# Nanobody binding to a Chromatiales coiled-coil protein

The binder covers a helical surface on a coiled coil domain-containing protein from Chromatiales. Acidic and basic side chains crowd this surface, with amides and a few hydrophobic residues among them. The binder is a 124-residue nanobody (VHH), numbered sequentially along its chain rather than by an antibody scheme.

Target sequence: MNDTSARERFIASTKERLDQLNAEIDKLEARADEVRAESRRKLDAQREEMQQRRDELEKKLREVRAASEAQFDKLKLEAEHAWKAFRNSVNYFRSHFK

Starting nanobody: EVQLVESGGGLVRAGGSLRLSCAASLRDFEFTSFAIGWFRQDPGKEREFVAAIYWSSDITSYPDSVKGRFTISKDNARNAVYLQMNNLKPEDTAVYYCAVRRYGGTRAEYYQYWGQGTQVTVSS

The predicted pose of the binder on its target:
């Protein structure tokens, strides 16, 4: 049994979770008129933060896909950290909506 | 490089249906998660989000204005996305654009690549 199946399962699972969070952002953006008043000036900065965290996660997933067997555990941990950073940025973005 | 070509627009009476197609060339497009979507635009107005589907999954998004009437679908083997539009109303008249994005959100500025558009006209 080669390690390719574990790597592919991790990437596929993370892609699915990424799609789910991006769809959540779709729903929030459809509610633009429900943004808290104190948050209106912050939204563009928060969108930039989410985009940056998503880009970092995408980079880590590409590294995981290209990884050797020896590298996979370390790079998987790094991708998990990038996932959590993206998720946290989406949760903070959500907090700006009623 | 991404290229998008819409087709299937035309003139239809209110209550009718149309199916739009978007042929996508996704050569060298190397994102893990992305969506292909549809926007529409009246002359002199901003583009309005209509629908999106995530390329690797079947997750879809719609605004309330078209929910239940429009259905987005995809055929990954043919690199195609479709918009089935049912129960069309005169207010659905617009140029419809296919577009690709990497980020979550429905704002047009998130879409990096756009087609030329196809005209849909709904007469009363």
């Amino acid at each position: 049994m080669n390690d390719t199946s574990a790597r592919e399962r991790f990437i596929a699972s993370t892609k699915e979770r990424l799609d789910q969070l991006n769809a959540e952002i779709d729903k929030l953006e459809a509610r633009a008129d429900e943004v808290r008043a104190e948050s209106r000036r912050k939204l563009d900065a928060q969108r930039e933060e989410m985009q940056q965290r998503r880009d970092e996660l995408e980079k880590k997933l590409r590294e995981v896909r290209a990884a050797s067997e020896a590298q996979f555990d370390k790079l998987k941990l790094e991708a998990e950290h990038a996932w959590k950073a993206f998720r946290n940025s989406v949760n903070y973005f959500r907090s700006h909506f009623k | 490089e991404v290229q998008l070509v819409e087709s299937g627009g035309g003139l239809v009476r209110a209550g009718g249906s149309l199916r739009l197609s978007c042929a996508a060339s996704l050569r060298d497009f190397e994102f893990t998660s992305f969506a292909i979507g549809w926007f529409r635009q009246d002359p002199g107005k901003e583009r309005e989000f209509v629908a999106a589907i995530y390329w690797s999954s079947d997750i879809t998004s719609y605004p309330d204005s078209v929910k239940g009437r429009f259905t987005i679908s995809k055929d990954n083997a043919r690199n195609a996305v479709y918009l089935q539009m049912n129960n069309l109303k005169p207010e659905d008249t617009a140029v419809y654009y296919c577009a690709v994005r990497r980020y979550g959100g429905t704002r047009a500025e998130y879409y990096q690549y756009w087609g030329q558009g196809t005209q849909v006209t709904v007469s009363s």

Each design edits the parent, meaning the best nanobody so far. All structures and outcomes here are computed predictions of the binding interface, not measurements.

## 1. Ile59Tyr and Arg107Tyr

Ile59Tyr in CDR2, together with Arg107Tyr in CDR3, is predicted to diminish binding. In the parent, Ile59 rests against target Asp19, Gln20 and Ala23, while Arg107 sits near the like-charged target Arg47. Removing that repulsion could help in principle, but the edited nanobody cannot be placed reliably, so neither tyrosine's role can be read. The parent stays.

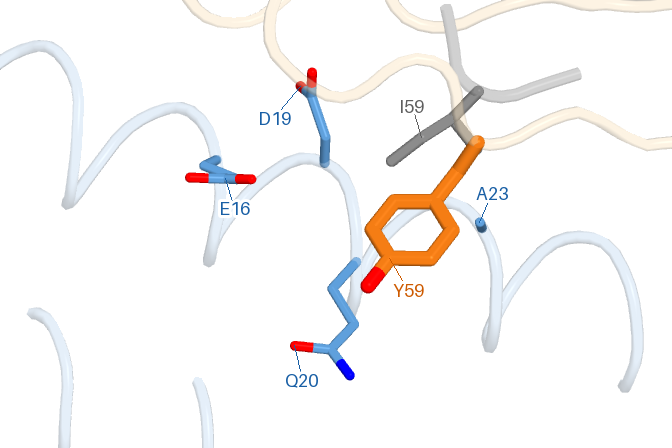
Ile59Tyr, with the old side chain in gray, the new one in orange, and target Glu16, Asp19, Gln20 and Ala23 in blue. The close-ups each come from a single predicted structure, whose polar contacts are dashed; the description keeps to bonds found in a majority of the models.

## 2. Tyr103Asp

Tyr103Asp in CDR3 is predicted to be harmless, though no improvement. The tyrosine lies against target Gln51 and Arg54 and hydrogen-bonds to Asp55. Aspartate still touches target Gln51, now with a hydrogen bond, and forms a salt bridge with Arg54. Binder Arg107 also ceases to sit near target Arg47. Charge pairing may roughly repay the loss of the ring, and the edit is not kept.

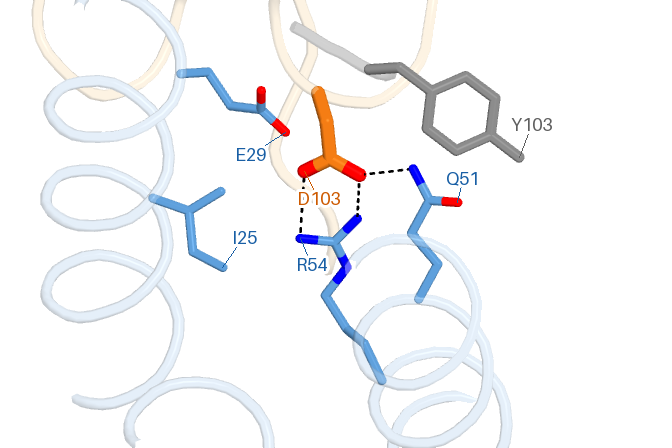
Tyr103Asp with target Ile25, Glu29, Gln51 and Arg54, the old binder laid onto the new pose.

## 3. Tyr54Thr and Gly105His

With Tyr54Thr in CDR2 and Gly105His in CDR3, predicted affinity falls. Tyr54 covers target Asp19, Asn22 and Ala23, and hydrogen-bonds to Asp26 and the backbone of Asn22 and Ala23. The much shorter threonine makes no lasting contact, whereas His105 preserves glycine's backbone hydrogen bond to target Asp26. Losing the tyrosine is the likelier cause, although the pair does not separate the effects. Both edits are dropped.

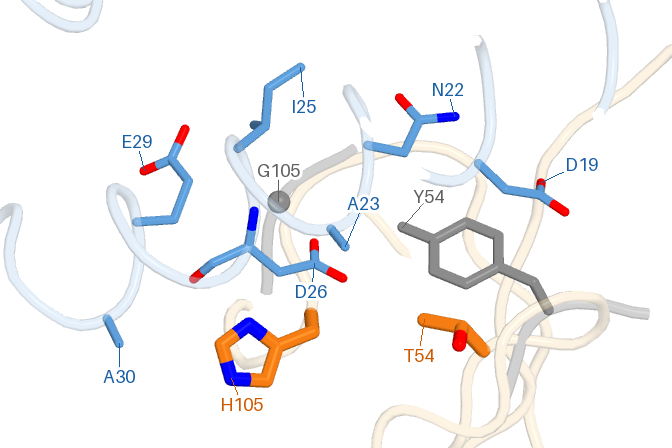
Tyr54Thr and Gly105His near target Asp19, Asn22, Ala23 and Asp26.

## 4. Ile59Val and Gly104Asp

Combining Ile59Val with Gly104Asp is expected to reduce affinity sharply. Valine trims the side chain that meets target Asp19, Gln20 and Ala23. Aspartate adds bulk and charge in CDR3, where the Gly104 backbone hydrogen-bonds to target Asn22. Lost packing or a disturbed loop could be responsible, but no dependable binding pose emerges to show which. The parent is unchanged.

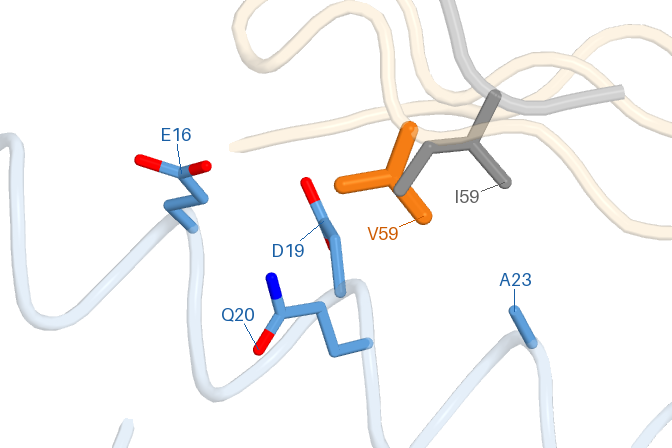
Ile59Val beside target Glu16, Asp19, Gln20 and Ala23.

## 5. Gly105Ser and Ala108Arg

The CDR3 edits Gly105Ser and Ala108Arg are predicted to boost binding. Ser105 retains the backbone hydrogen bond to target Asp26, and position 108 has no consistent target contact before or after, so the edited sites do not explain the gain.

Elsewhere, binder Phe31 meets target Leu61 and binder Ser56 meets target Lys15. Binder Tyr103 switches its hydrogen bond from target Asp55 to Gln51, and binder Gly104 loses its bond to target Asn22. The benefit may be indirect, and this design becomes the parent.

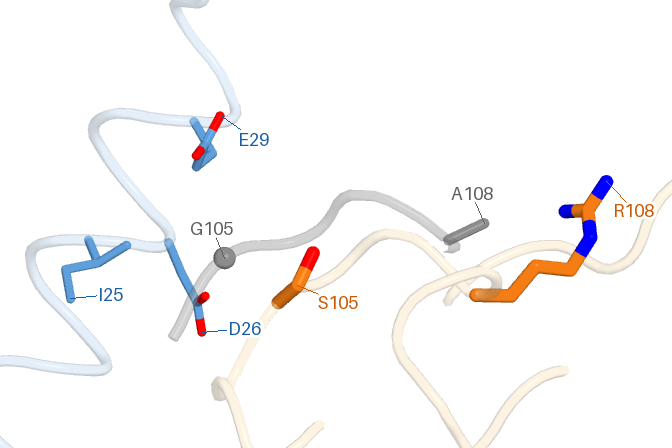
Gly105Ser and Ala108Arg with target Ile25, Asp26 and Glu29.

## 6. Phe31Gly and Tyr103Phe

Phe31Gly in CDR1, paired with Tyr103Phe, is predicted to be harmful. The Phe31 ring lies against target Leu61, Arg62 and Arg65, while glycine only skims that region. Phe103 contacts target Asn22 and Arg54 but lacks tyrosine's hydrogen bond to Gln51. The nanobody also shifts, losing the salt bridges from its Glu30 to target Arg65 and from its Arg102 to target Glu58. Either edit could contribute, and neither is kept.

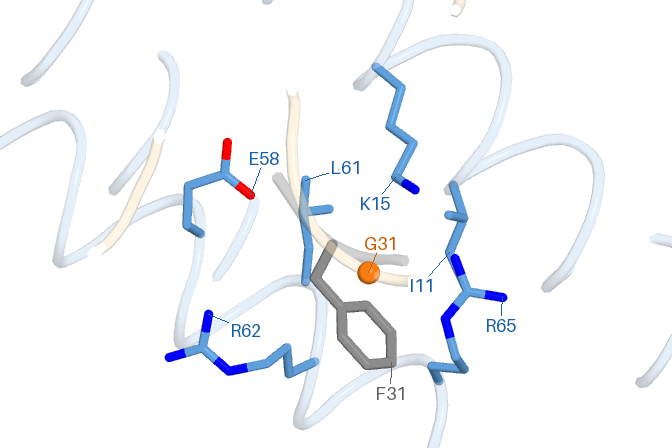
Phe31Gly near target Lys15, Glu58, Leu61, Arg62 and Arg65.

## 7. Phe29Tyr and Thr32Ile

Predicted affinity falls when CDR1 receives Phe29Tyr and Thr32Ile. Phe29 only grazes target Lys15, and tyrosine holds no contact. Thr32 touches target Glu58, whereas isoleucine leans on Lys15 and Leu61. Meanwhile, binder Phe31 loses target Leu61, and binder Glu30 loses its bonds to target Lys15 and Arg65. The new side chains may unsettle their neighbors in the loop. The parent stands.

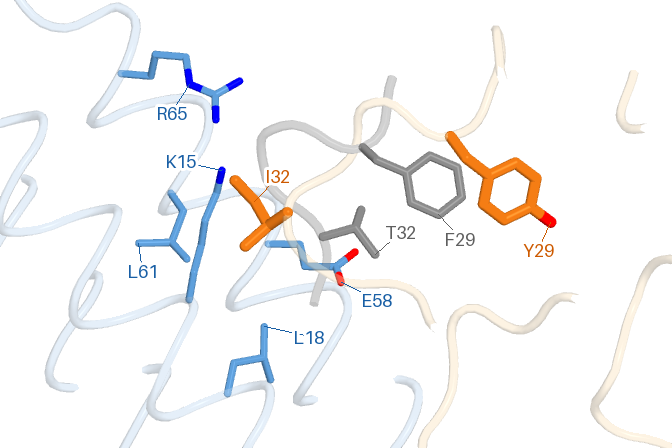
Thr32Ile and Phe29Tyr with target Lys15, Leu18, Glu58, Leu61 and Arg65.

## 8. Ser56Phe

Ser56Phe in CDR2 is expected to enhance affinity. Serine touches target Lys15 and makes a backbone hydrogen bond to Asp19. Phenylalanine keeps both and also rests against Asp19. The ring probably helps by covering the hydrocarbon portions of these charged side chains.

CDR1 adjusts too: Phe31 reaches target Lys15, Thr32 leaves target Glu58, and Ser33 trades its hydrogen bond to target Asp19 for bonds to Glu58. The edit is carried forward.

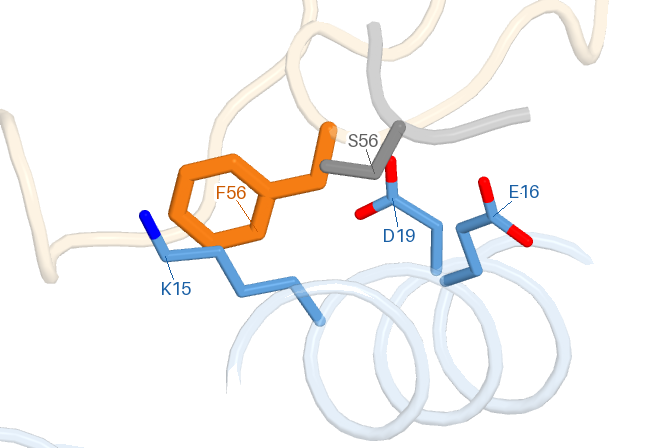
Ser56Phe beside target Lys15, Glu16 and Asp19.

## 9. Ser105Asn and Tyr110Met

Ser105Asn and Tyr110Met, both in CDR3, are together predicted to be helpful. Position 105 gives up its backbone hydrogen bond to target Asp26 and only brushes Gln51 and Asp55. Tyr110 touches target Glu29 and hydrogen-bonds to Arg47, while methionine makes just a glancing contact with Asp26. Binder Tyr54 also stops packing against target Asp26. These sparser contacts do not account for the improvement. Both edits enter the parent.

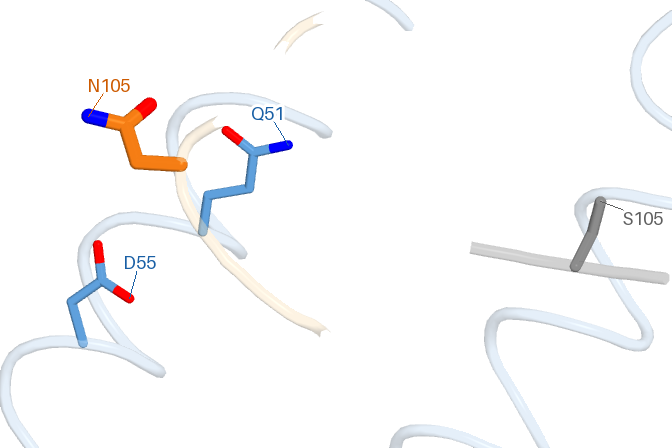
Ser105Asn with target Gln51 and Asp55, the old binder laid onto the new pose.

## 10. Tyr54Met and Tyr103Trp

Tyr54Met with Tyr103Trp is predicted to diminish binding. Methionine still covers target Asp19, Asn22 and Ala23, but lacks the hydrogen bond to Asp26. In this parent, Tyr103 lies against target Asn22, Asp26 and Arg54 and hydrogen-bonds to Asp26. Tryptophan preserves all of that and adds a backbone hydrogen bond to Arg54. Binder Ile59 loses touch with target Asp19. The contacts point toward position 54 without proving it, and the pair is discarded.

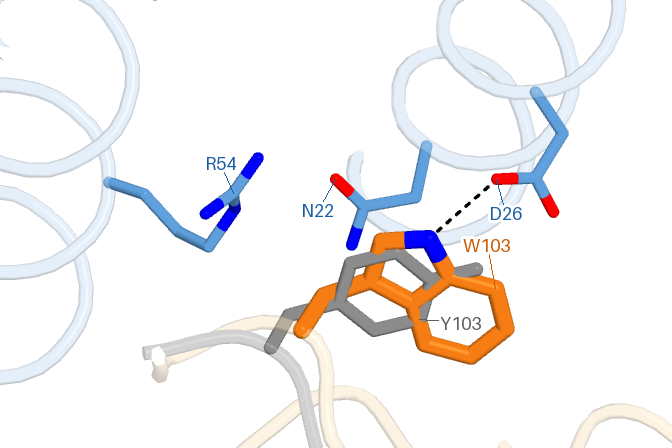
Tyr103Trp among target Asn22, Asp26 and Arg54.

## 11. Glu30Met and Phe31Lys

With Glu30Met and Phe31Lys in CDR1, predicted affinity is essentially unchanged. Glu30 has a salt bridge to target Arg65 and a backbone hydrogen bond to Lys15, and Phe31 nestles among target Lys15, Leu61, Arg62 and Arg65. Both replacements touch the target only lightly. These losses do not explain the neutral result, which suggests that this end of the interface is more forgiving than it looks. The parent is retained.

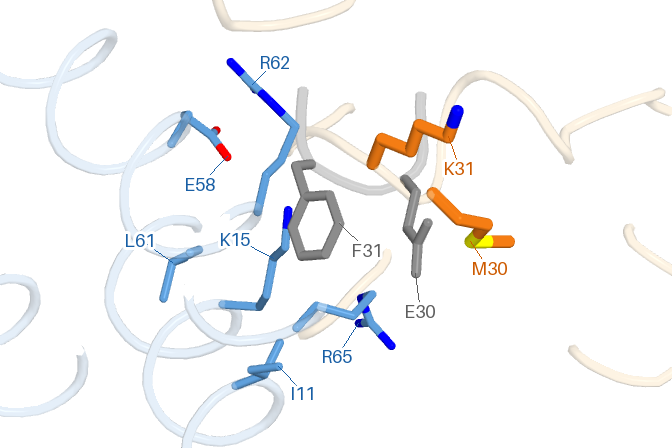
Phe31Lys and Glu30Met near target Lys15, Glu58, Leu61, Arg62 and Arg65.

## 12. Asn105Ser

Asn105Ser, which restores the earlier serine, is predicted to be harmless and brings no gain. Asparagine's faint contacts with target Gln51 and Asp55 disappear, and serine holds none of its own. This design differs from design 8 only by Tyr110Met, so the methionine probably supplies the benefit in design 9. Asn105 stays in the parent.

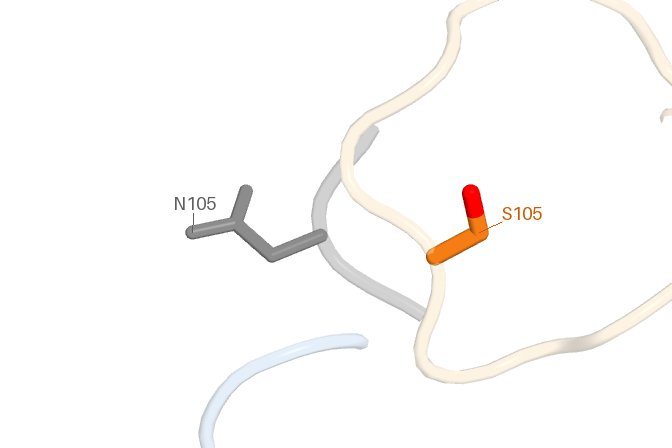
Asn105Ser, with the old binder laid onto the new pose and no target residue close enough to draw.

## 13. Tyr54Phe

Tyr54Phe is expected to reduce affinity. The ring still lies over target Asp19, Asn22 and Ala23, but without a hydroxyl it cannot hydrogen-bond to Asp26. The pose shifts, binder Ser33 loses a hydrogen bond to target Glu58, and binder Arg108 approaches the like-charged target Arg47. Since only the hydroxyl is removed, it appears to help hold the nanobody in register. Tyrosine remains.

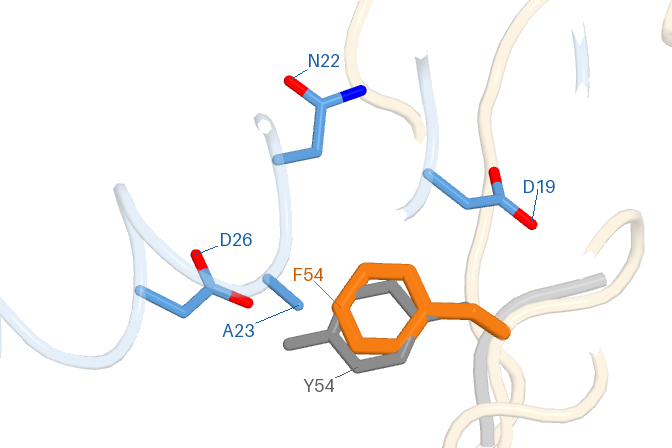
Tyr54Phe with target Asp19, Asn22, Ala23 and Asp26.

## 14. Tyr54His

For Tyr54His, predicted affinity falls steeply. Histidine keeps contact with target Asp19 and Ala23 but loses both the packing against Asn22 and the hydrogen bond to Asp26. Binder Ile59 also leaves target Asp19, though binder Ser33 gains contact with target Leu18. The smaller polar ring seems to provide neither tyrosine's reach nor its coverage, which may be why it fares worse than phenylalanine. The edit is not adopted.

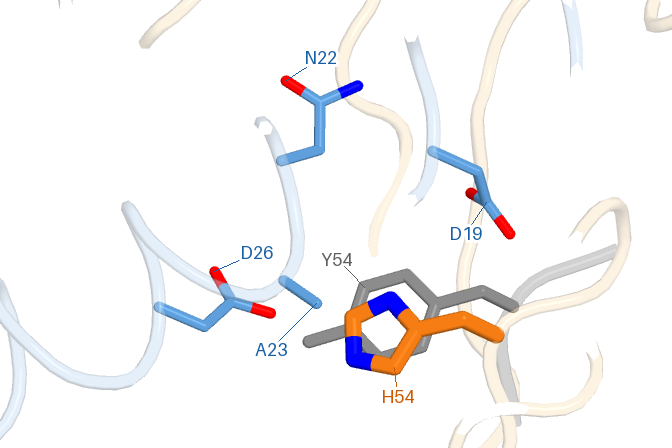
Tyr54His beside target Asp19, Asn22, Ala23 and Asp26.

## 15. Ser33Met and Ser57Ile

Ser33Met in CDR1 and Ser57Ile in CDR2 are together predicted to be very harmful. Ser33 hydrogen-bonds to target Asn22 and Glu58. Ser57 touches target Glu16 and bonds to Asp19 through both backbone and side chain. Larger nonpolar residues cannot supply the hydroxyl bonds and may crowd these sites, but the new pose is too uncertain to confirm this or single out either edit. Both serines stay.

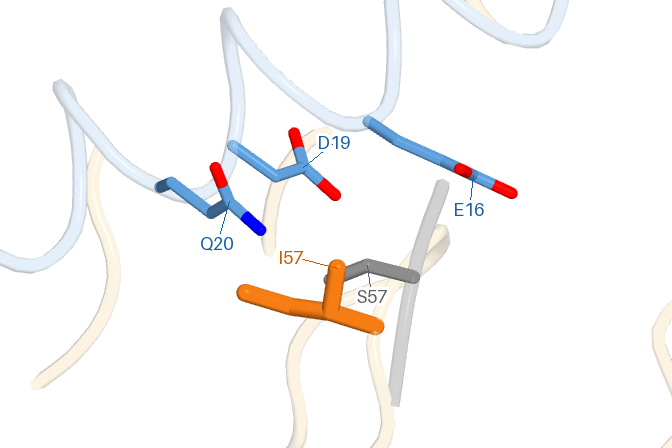
Ser57Ile near target Glu16, Asp19 and Gln20.

## 16. Ala35Lys

Ala35Lys in CDR1 is predicted to boost binding. Alanine has no stable contact with the target, whereas the long, positively charged lysine forms a salt bridge with target Asp26. The gain probably comes from giving this carboxylate another complementary partner. The edit is kept.

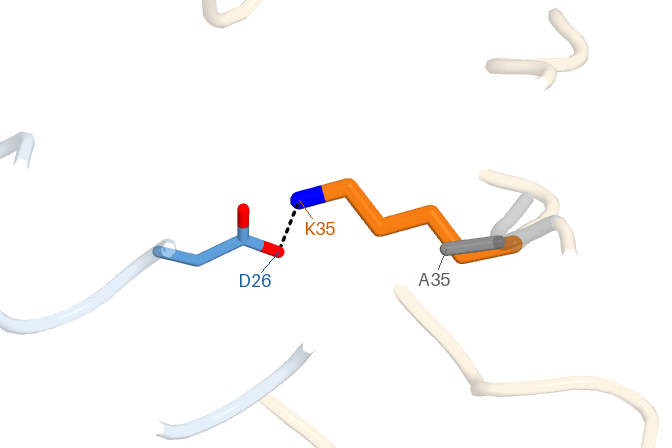
Ala35Lys with target Asp26.

## What the predictions favor

Design 16 is the best overall, with a confidently modelled interface and much higher predicted affinity than the start. It differs from the starting nanobody by Ala35Lys, Ser56Phe, Gly105Asn, Ala108Arg and Tyr110Met.

Final nanobody: EVQLVESGGGLVRAGGSLRLSCAASLRDFEFTSFKIGWFRQDPGKEREFVAAIYWFSDITSYPDSVKGRFTISKDNARNAVYLQMNNLKPEDTAVYYCAVRRYGNTRREMYQYWGQGTQVTVSS

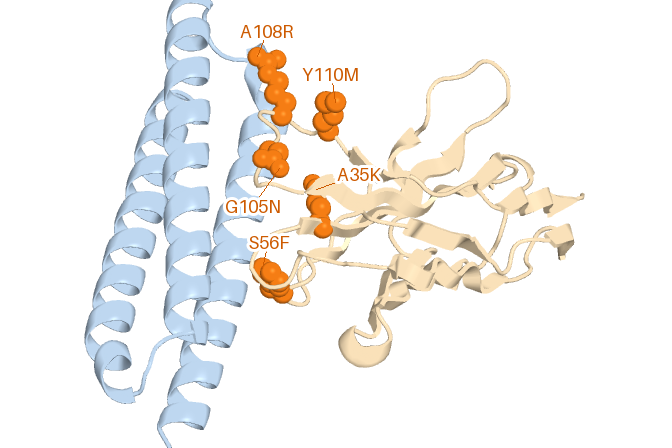
The whole final complex, with the target in pale blue, the binder in pale orange, and side chains that differ from the start as orange spheres.

The predictions favor surrounding target Asp26 with positive charges and hydrogen-bond donors, here binder Lys35, Arg101, Tyr54 and Tyr103. Binder position 54 has the clearest requirement: tyrosine, whose ring covers target Asp19, Asn22 and Ala23 while its hydroxyl reaches Asp26. Alongside it, phenylalanine at binder position 56 is favored over serine against target Lys15 and Asp19.

The small, hydrogen-bonding serines at binder positions 33 and 57, along with Ile59 and Gly104, are worth preserving, although that evidence comes only from paired edits. Methionine is favored over tyrosine at binder position 110, for reasons the contacts leave unclear. Binder positions 30, 31, 103 and 105 tolerate some substitutions.

The changes to avoid are replacing binder Tyr54, putting bulky nonpolar residues in place of both serines, and remodelling CDR1 with Phe29Tyr plus Thr32Ile or stripping Phe31 to glycine alongside Tyr103Phe.